# Designing a minibinder against CheD

The target is the probable chemoreceptor glutamine deamidase CheD from Pseudomonadota: MTRLKDLMDIFLQPGELFVGDAAFQIRTILGSCVSITLWHPQACVGGMSHFLLPTRTEPVAAQVLDGRYGDEALRWMMKDLKAAGINPRQCQAKIFGGGNMFPDQMRASAITVGQRNGEAARLMLQNQGIEVLSESLFGVGHRQIIFNVSNGDVWSRQIRPSQLEVAAEIAAERCSS

The starting binder has 75 residues: MRRLRRYEKLYEDALDRKDEQEKTMKEMSKEIKDPEEREEFVINYRIQMPLKERLQKEYMKEFFEKYKRRLKKKQ

Folding the sequences together gives this model.
């Protein structure tokens, strides 16, 4: 008898996605990036993505999907679900991420990349007719995400970066130009 | 045993992908027209890279230890 607590862990890097069954637990860490989870409640099959930008700036004719872009990541997950015999429109979605790592120092932009990613995820799922059950979007800091495919639960925790870490990276980026 | 070897490969691949993740971030940042938004993207991405790498290593290490313990109990 296989115990439920002996799940196989899959760790997603930015731009990756995974579709699997009840044997899997899928983890990622999100800053301004966004994850969409899709879960079929009867089959206990689901997937998770980790995309960086909503869509490509330059459309490409290639048929190869790229999980770094939200629209393509969603299409890829839907394709993998269909290949597993799952109708994606019967899945339940959740959306996570879109955080802001610049506490107190963001002045110039009206919209952050995280905001663009989160809003795009909402619109893409709406356009596909996929029900969104919950969201954990925006706010300050990164998120740790754990999706248990066996039951559909997604654990999420948002952690604020230290002021020293933020200041060091701003200085390094502006110095390196 | 094929499952264990597969996850060891994924762990090693994750460790080797730091340079590729940096390259990916730089390529993606060029698609952001607004310079201030672009800088926010780059810095936001980099603040997390050391933390993401460490947590991924810890999670995979915990997974391998748990998997090995399960195999011993079956004996």
């Amino acid at each position: 008898m296989t115990r439920l607590k002996d799940l196989m862990d899959i760790f997603l890097q930015p731009g990756e996605l995974f579709v699997g069954d009840a044997a899997f637990q899928i983890r990622t860490i999100l800053g301004s990036c966004v994850s969409i989870t899709l879960w079929h409640p009867q089959a206990c099959v689901g997937g998770m993505s980790h995309f960086l930008l909503p869509t490509r700036t330059e459309p490409v004719a290639a048929q190869v999907l790229d999980g770094r872009y939200g629209d393509e990541a969603l299409r890829w997950m839907m394709k993998d679900l269909k290949a597993a015999g799952i109708n994606p429109r019967q899945c339940q979605a959740k959306i996570f991420g879109g955080g802001n790592m610049f506490p107190d120092q963001m002045r110039a932009s009206a919209i952050t990349v995280g905001q663009r990613n989160g809003e795009a995820a909402r619109l893409m799922l709406q356009n596909q007719g996929i029900e969104v059950l919950s969201e954990s979007l925006f706010g300050v800091g990164h998120r740790q995400i754990i999706f248990n495919v066996s039951n559909g639960d997604v654990w999420s925790r948002q952690i604020r970066p230290s002021q020293l870490e933020v200041a060091a990276e701003i200085a390094a980026e502006r110095c390196s130009s | 045993m094929r499952r264990l070897r597969r996850y060891e490969k994924l762990y090693e691949d994750a460790l080797d992908r730091k340079d590729e993740q940096e390259k990916t971030m730089k390529e993606m940042s060029k698609e952001i027209k607004d310079p201030e938004e672009r800088e926010e993207f780059v810095i936001n991405y980099r603040i997390q890279m050391p933390l993401k790498e460490r947590l991924q290593k810890e999670y995979m290490k915990e997974f391998f230890e748990k998997y090995k313990r399960r195999l011993k109990k079956k004996q």

The binder's two helices face a site that includes the target's strand around M8 to F11, its loops around S32, L52 and F102, and its helix bearing E173. All structures and effects on binding here are computed, not measured. Each design modifies the current lead, initially the starting binder, and is compared with it. Replacements always name binder residues.

## The target's strands and central loops

Q: Binder R6 has no steady contact, and Y59 only grazes target F11. Do R6N and Y59E raise, lower or preserve predicted binding?

A: They lower it. The variant cannot be placed confidently, and the sparse original contacts do not explain why.

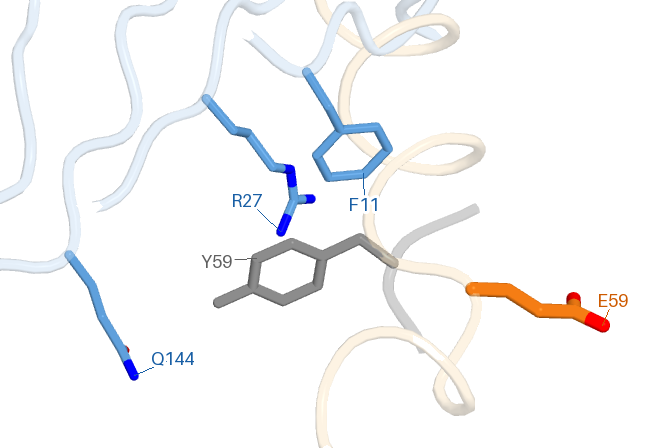
Y59E near target F11, R27 and Q144, with the variant overlaid on the earlier pose (old side chain gray, new orange, target residues blue). Only one of the repeated predictions is pictured each time, with dashes for its possible hydrogen bonds; a bond that most other predictions lack is treated as absent in the text.

Q: Binder R17 pairs with target E16, M28 nestles among L52, L53, R68 and Y69, and N44 hydrogen-bonds to the S32 backbone. Would a design with R17N, M28E and N44Y be preferred?

A: No, the current lead is predicted to bind far better. No reliable pose emerges. Losing a salt bridge, putting charge in a greasy patch and crowding the S32 loop could each contribute.

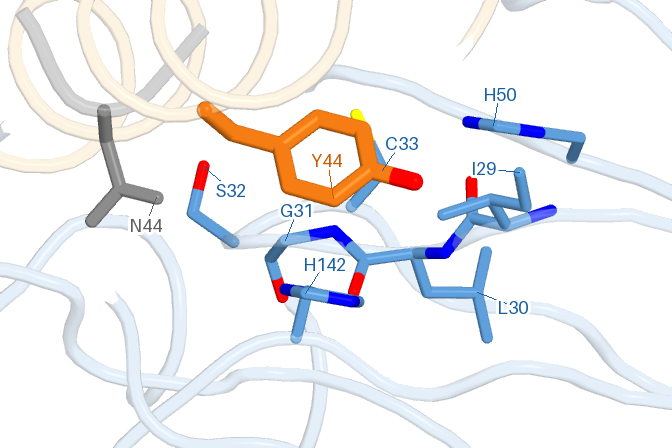
N44Y near target G31, S32 and C33, with the variant overlaid on the earlier pose.

Q: Binder L10 lacks a steady partner, while K52 rests against target I29. What would you anticipate from L10Q and K52M?

A: A large predicted improvement, making this the current lead. Q10 hydrogen-bonds to the backbone of target D9 and F11, M52 touches F11, Q13, T28 and I29, and binder R3 now reaches D6 and L7. An amide suits exposed backbone and methionine suits nonpolar surface, so either replacement may be responsible.

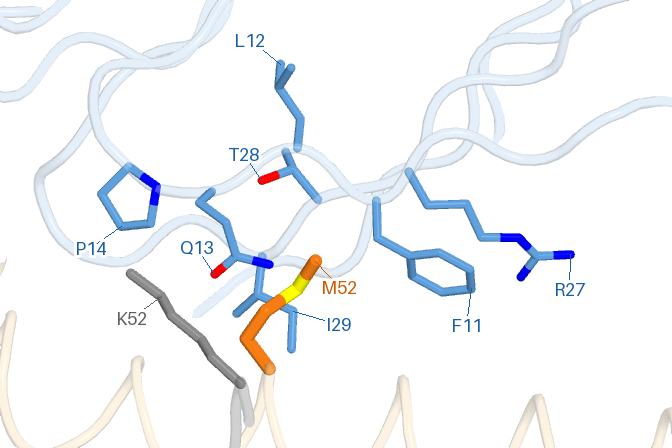
K52M beside target F11, Q13, T28 and I29.

Q: Binder R3 bonds to the backbone of target D6 and L7, K26 pairs with E173, and M52 covers the I29 patch. What's the verdict on R3H, K26T and M52P?

A: Unfavourable, with much weaker predicted binding. All three positions lose their contacts and the pose shifts. Proline may also distort the second helix.

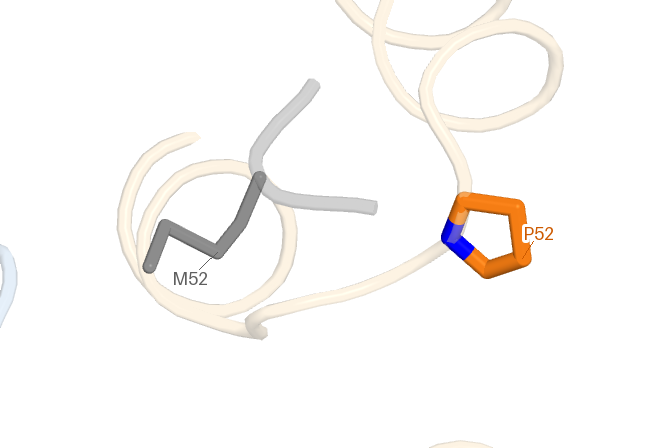
M52P, with the old binder overlaid on the new pose and no target residue near enough to draw.

Q: Binder E31 hydrogen-bonds to target T57 and Y69, and Q48 to the G31 backbone. Do E31L and Q48T raise, lower or preserve predicted binding?

A: They lower it sharply. L31 touches target L53 and Y69, but its side chain cannot hydrogen-bond, and the shorter T48 only brushes the G31 region. Nonpolar contact apparently fails to make up for the lost bonds.

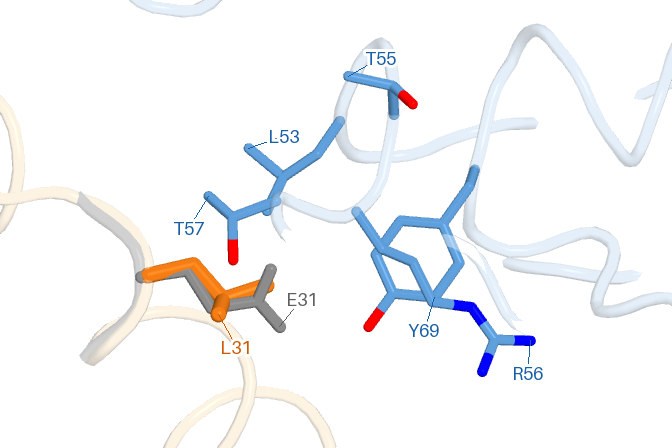
E31L among target L53, T57 and Y69.

Q: Binder R3 holds the target's backbone at D6 and L7, and R17 pairs with E16. Would a design with R3P and R17S be preferred?

A: No, the current lead is expected to bind far better. Neither new residue finds a steady partner, and binder Y7 and Q10 lose backbone bonds to target L7 and D9. The first helix's grip seems to loosen beyond the replaced positions.

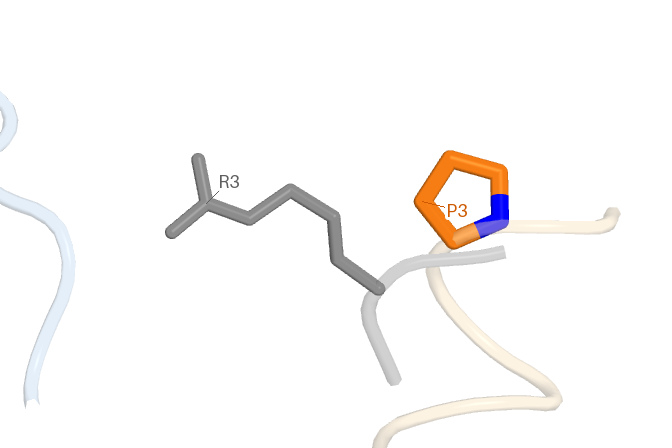
R3P, with the old binder overlaid on the new pose and no target residue near enough to draw.

Q: Binder A14 touches target Q13, Q21 skims Q13, P14 and E16, and N44 bonds to the S32 backbone. What would you anticipate from A14F, Q21N and N44D?

A: A predicted improvement, and all three join the current lead. F14 stays against target Q13, and N21 hydrogen-bonds to R68. D44 keeps the backbone bond, adds another to S32 and touches F102. Small hydrogen-bond acceptors plausibly suit these spots, though no replacement is tested alone.

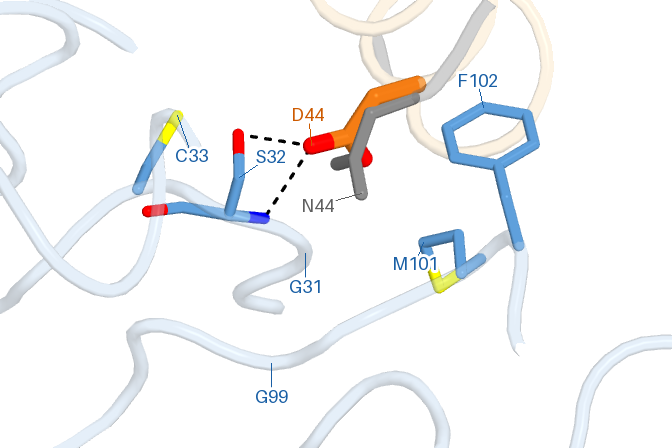
N44D beside target G31, S32 and F102.

## The L52 patch and the D9 strand

Q: Binder M28 lies among target L52, L53, R68 and Y69, Q48 now only skims G31 and its neighbours, and K66 has no steady partner. What's the verdict on M28V, Q48T and K66E?

A: Neutral, with predicted binding about unchanged, so the current lead stays. V28 keeps the same neighbours, T48 remains marginal, and E66 reaches target T2, R3 and L4. A smaller nonpolar residue seems adequate at 28, and Q48 no longer has a hydrogen bond to lose.

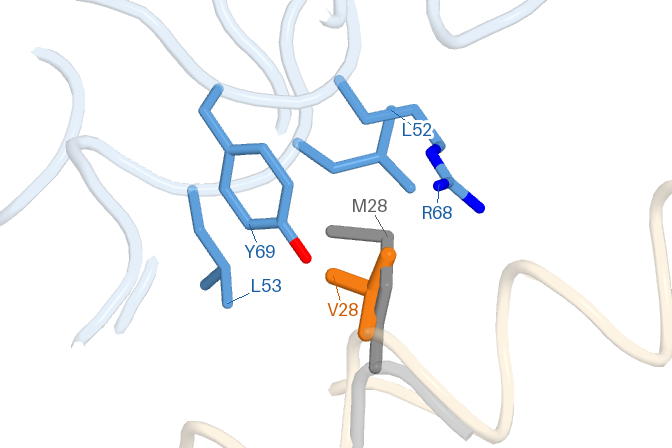
M28V among target L52, L53, R68 and Y69.

Q: Binder R3 bonds to the backbone of target K5 and L7, and K26 pairs with E173. Y59 now hydrogen-bonds to D9 and lies against F11 and R27. Do R3V, K26W and Y59A raise, lower or preserve predicted binding?

A: They lower it. V3 and W26 have no steady contacts, and A59 keeps only F11. Each removes a polar interaction, so the cost may be shared.

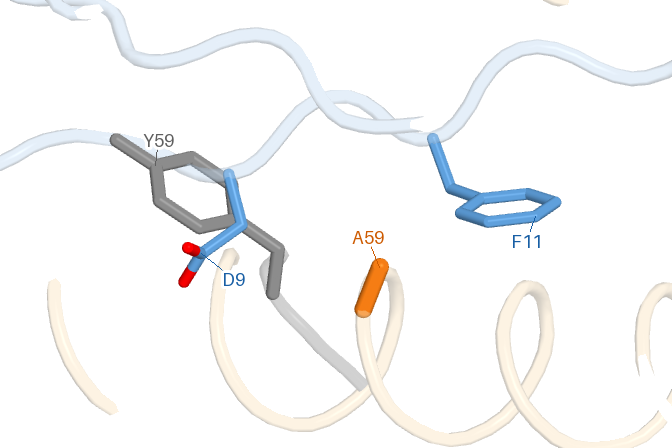
Y59A near target D9 and F11, with the old binder overlaid on the new pose.

Q: Binder M28 occupies the target's L52 patch, and Y59 spans D9, F11 and R27. Would a design with M28V and Y59E be preferred?

A: No, the current lead is predicted to bind better. V28 again keeps its neighbours. E59 gains a salt bridge to target R27 but puts negative charge beside D9 in place of a hydrogen bond. Since M28V was tolerated in other company, Y59E is the likelier cause.

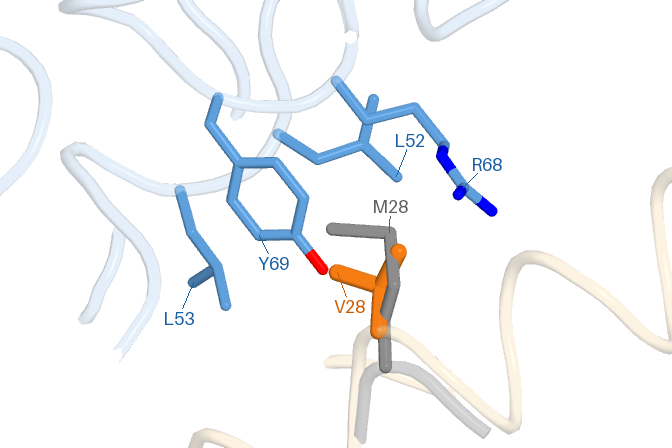
M28V against target L52, L53, R68 and Y69.

## Charged and polar contacts along both helices

Q: Binder E37 touches target V113 and pairs with R116, while E40 touches F102 and pairs with R107. What would you anticipate from E37I and E40Y?

A: Essentially no predicted change, and neither is kept. I37 meets target M106, while Y40 touches F102, M106 and I170 and bonds to the Q105 backbone. Binder D34 and E36 take over pairing with R107. These gains may offset the lost salt bridges.

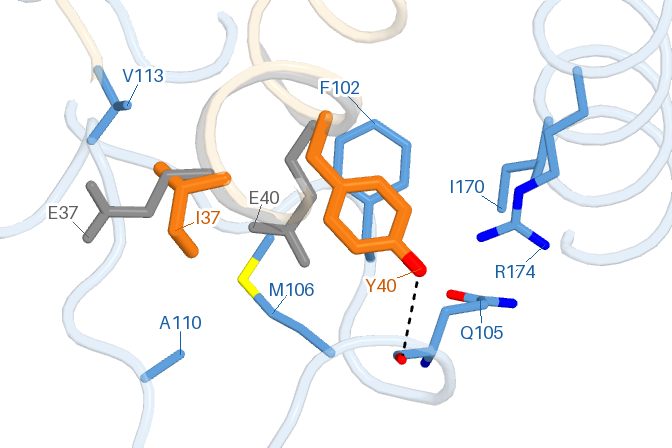
E40Y and E37I near target F102, Q105, M106, V113 and I170.

Q: Binder R6 touches target M8, D13 has no steady partner, and Q56 touches F11. What's the verdict on R6N, D13K and Q56M?

A: Neutral in the prediction, so the current lead stays. N6 and M56 keep the same partners, and K13 pairs with target E16, which binder R17 already engages. That may be why the new pair adds little. The tolerance of R6N also hints that Y59E caused the first design's decline.

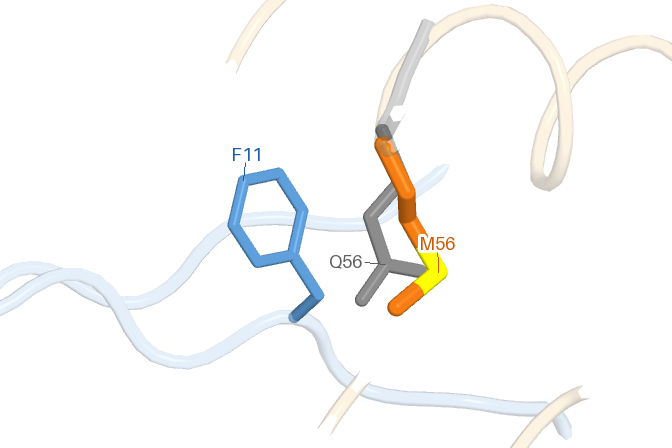
Q56M beside target F11.

Q: Binder D13 makes no steady contact, and R17 pairs with target E16. Do D13K and R17S raise, lower or preserve predicted binding?

A: They preserve it, and are not carried forward. S17 lets go of E16 while K13 takes it up. One helical turn apart, either position seems able to supply the positive charge, a backup that the R3P and R17S design lacked.

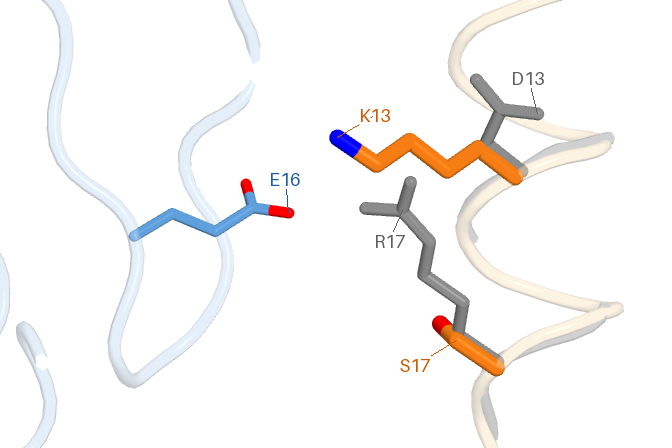
D13K and R17S beside target E16.

Q: Binder Y7 lies against target M8 and bonds to the D9 backbone, R46 pairs with E173, and Y59 hydrogen-bonds to D9. Would a design with Y7N, R46Y and Y59M be preferred?

A: No, the current lead is expected to bind better. N7 scarcely reaches D9, and Y46 scarcely reaches E173, which also loses binder K26. M59 keeps tyrosine's neighbours without its hydrogen bond. Any of these losses could matter.

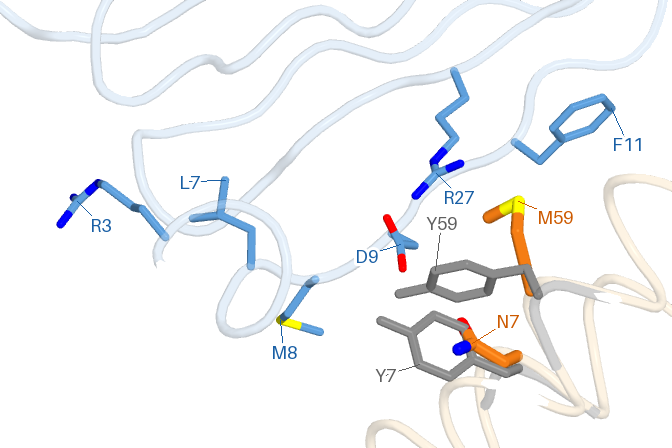
Y59M and Y7N near target M8, D9, F11 and R27.

Q: Binder Y7 rests against target M8 and D9, and E39 pairs with R174. What would you anticipate from Y7Q and E39K?

A: A predicted decline. Q7 keeps the bond to the D9 backbone but loses the ring's packing. K39 has no steady contact, plausibly because target R174 repels it, and binder E40 loses its pairing with R107.

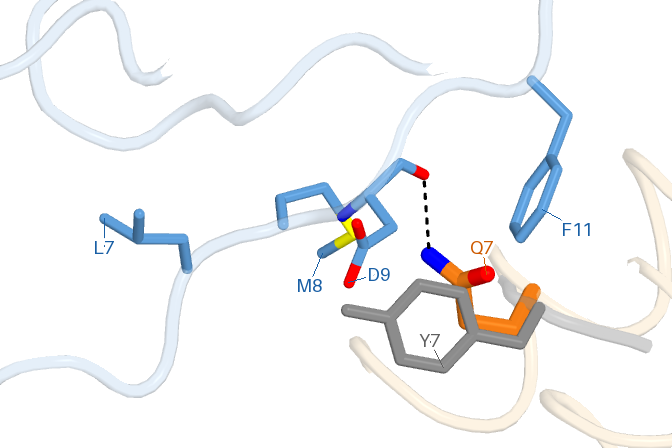
Y7Q beside target L7, M8, D9 and F11.

## What this target wants from a binder

The best design carries L10Q, A14F, Q21N, N44D and K52M, and is predicted to bind far better than the start: MRRLRRYEKQYEDFLDRKDENEKTMKEMSKEIKDPEEREEFVIDYRIQMPLMERLQKEYMKEFFEKYKRRLKKKQ

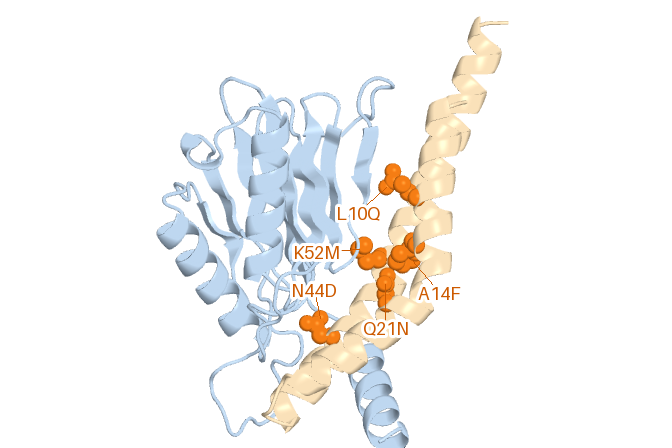
The final complex, with the target pale blue, the binder pale orange and side chains that differ from the start as orange spheres.

The predictions favor hydrogen bonds along the target's K5 to F11 stretch, supplied by binder R3, Y7, Q10 and Y59, with both tyrosines also contributing nonpolar contact. They favor small acceptors at binder 21 and 44, facing target R68 and S32, and glutamate at 31 for T57 and Y69.

Nonpolar side chains suit binder 52, against target I29, and binder 28, against L52 and L53. Binder F41, I43 and I47 also sit in the modelled interface but are never varied. Charges are best matched: positive at binder 13 or 17 for target E16, positive at 26 and 46 for E173, and negative at 39 for R174. Binder 6, 37, 40 and 56 appear more forgiving.

The predictions disfavor designs with proline at 3 or 52, charge at 28, a bulky ring at 44, glutamate at 59 or lysine at 39. Because replacements always come in groups, each single-position preference remains an inference.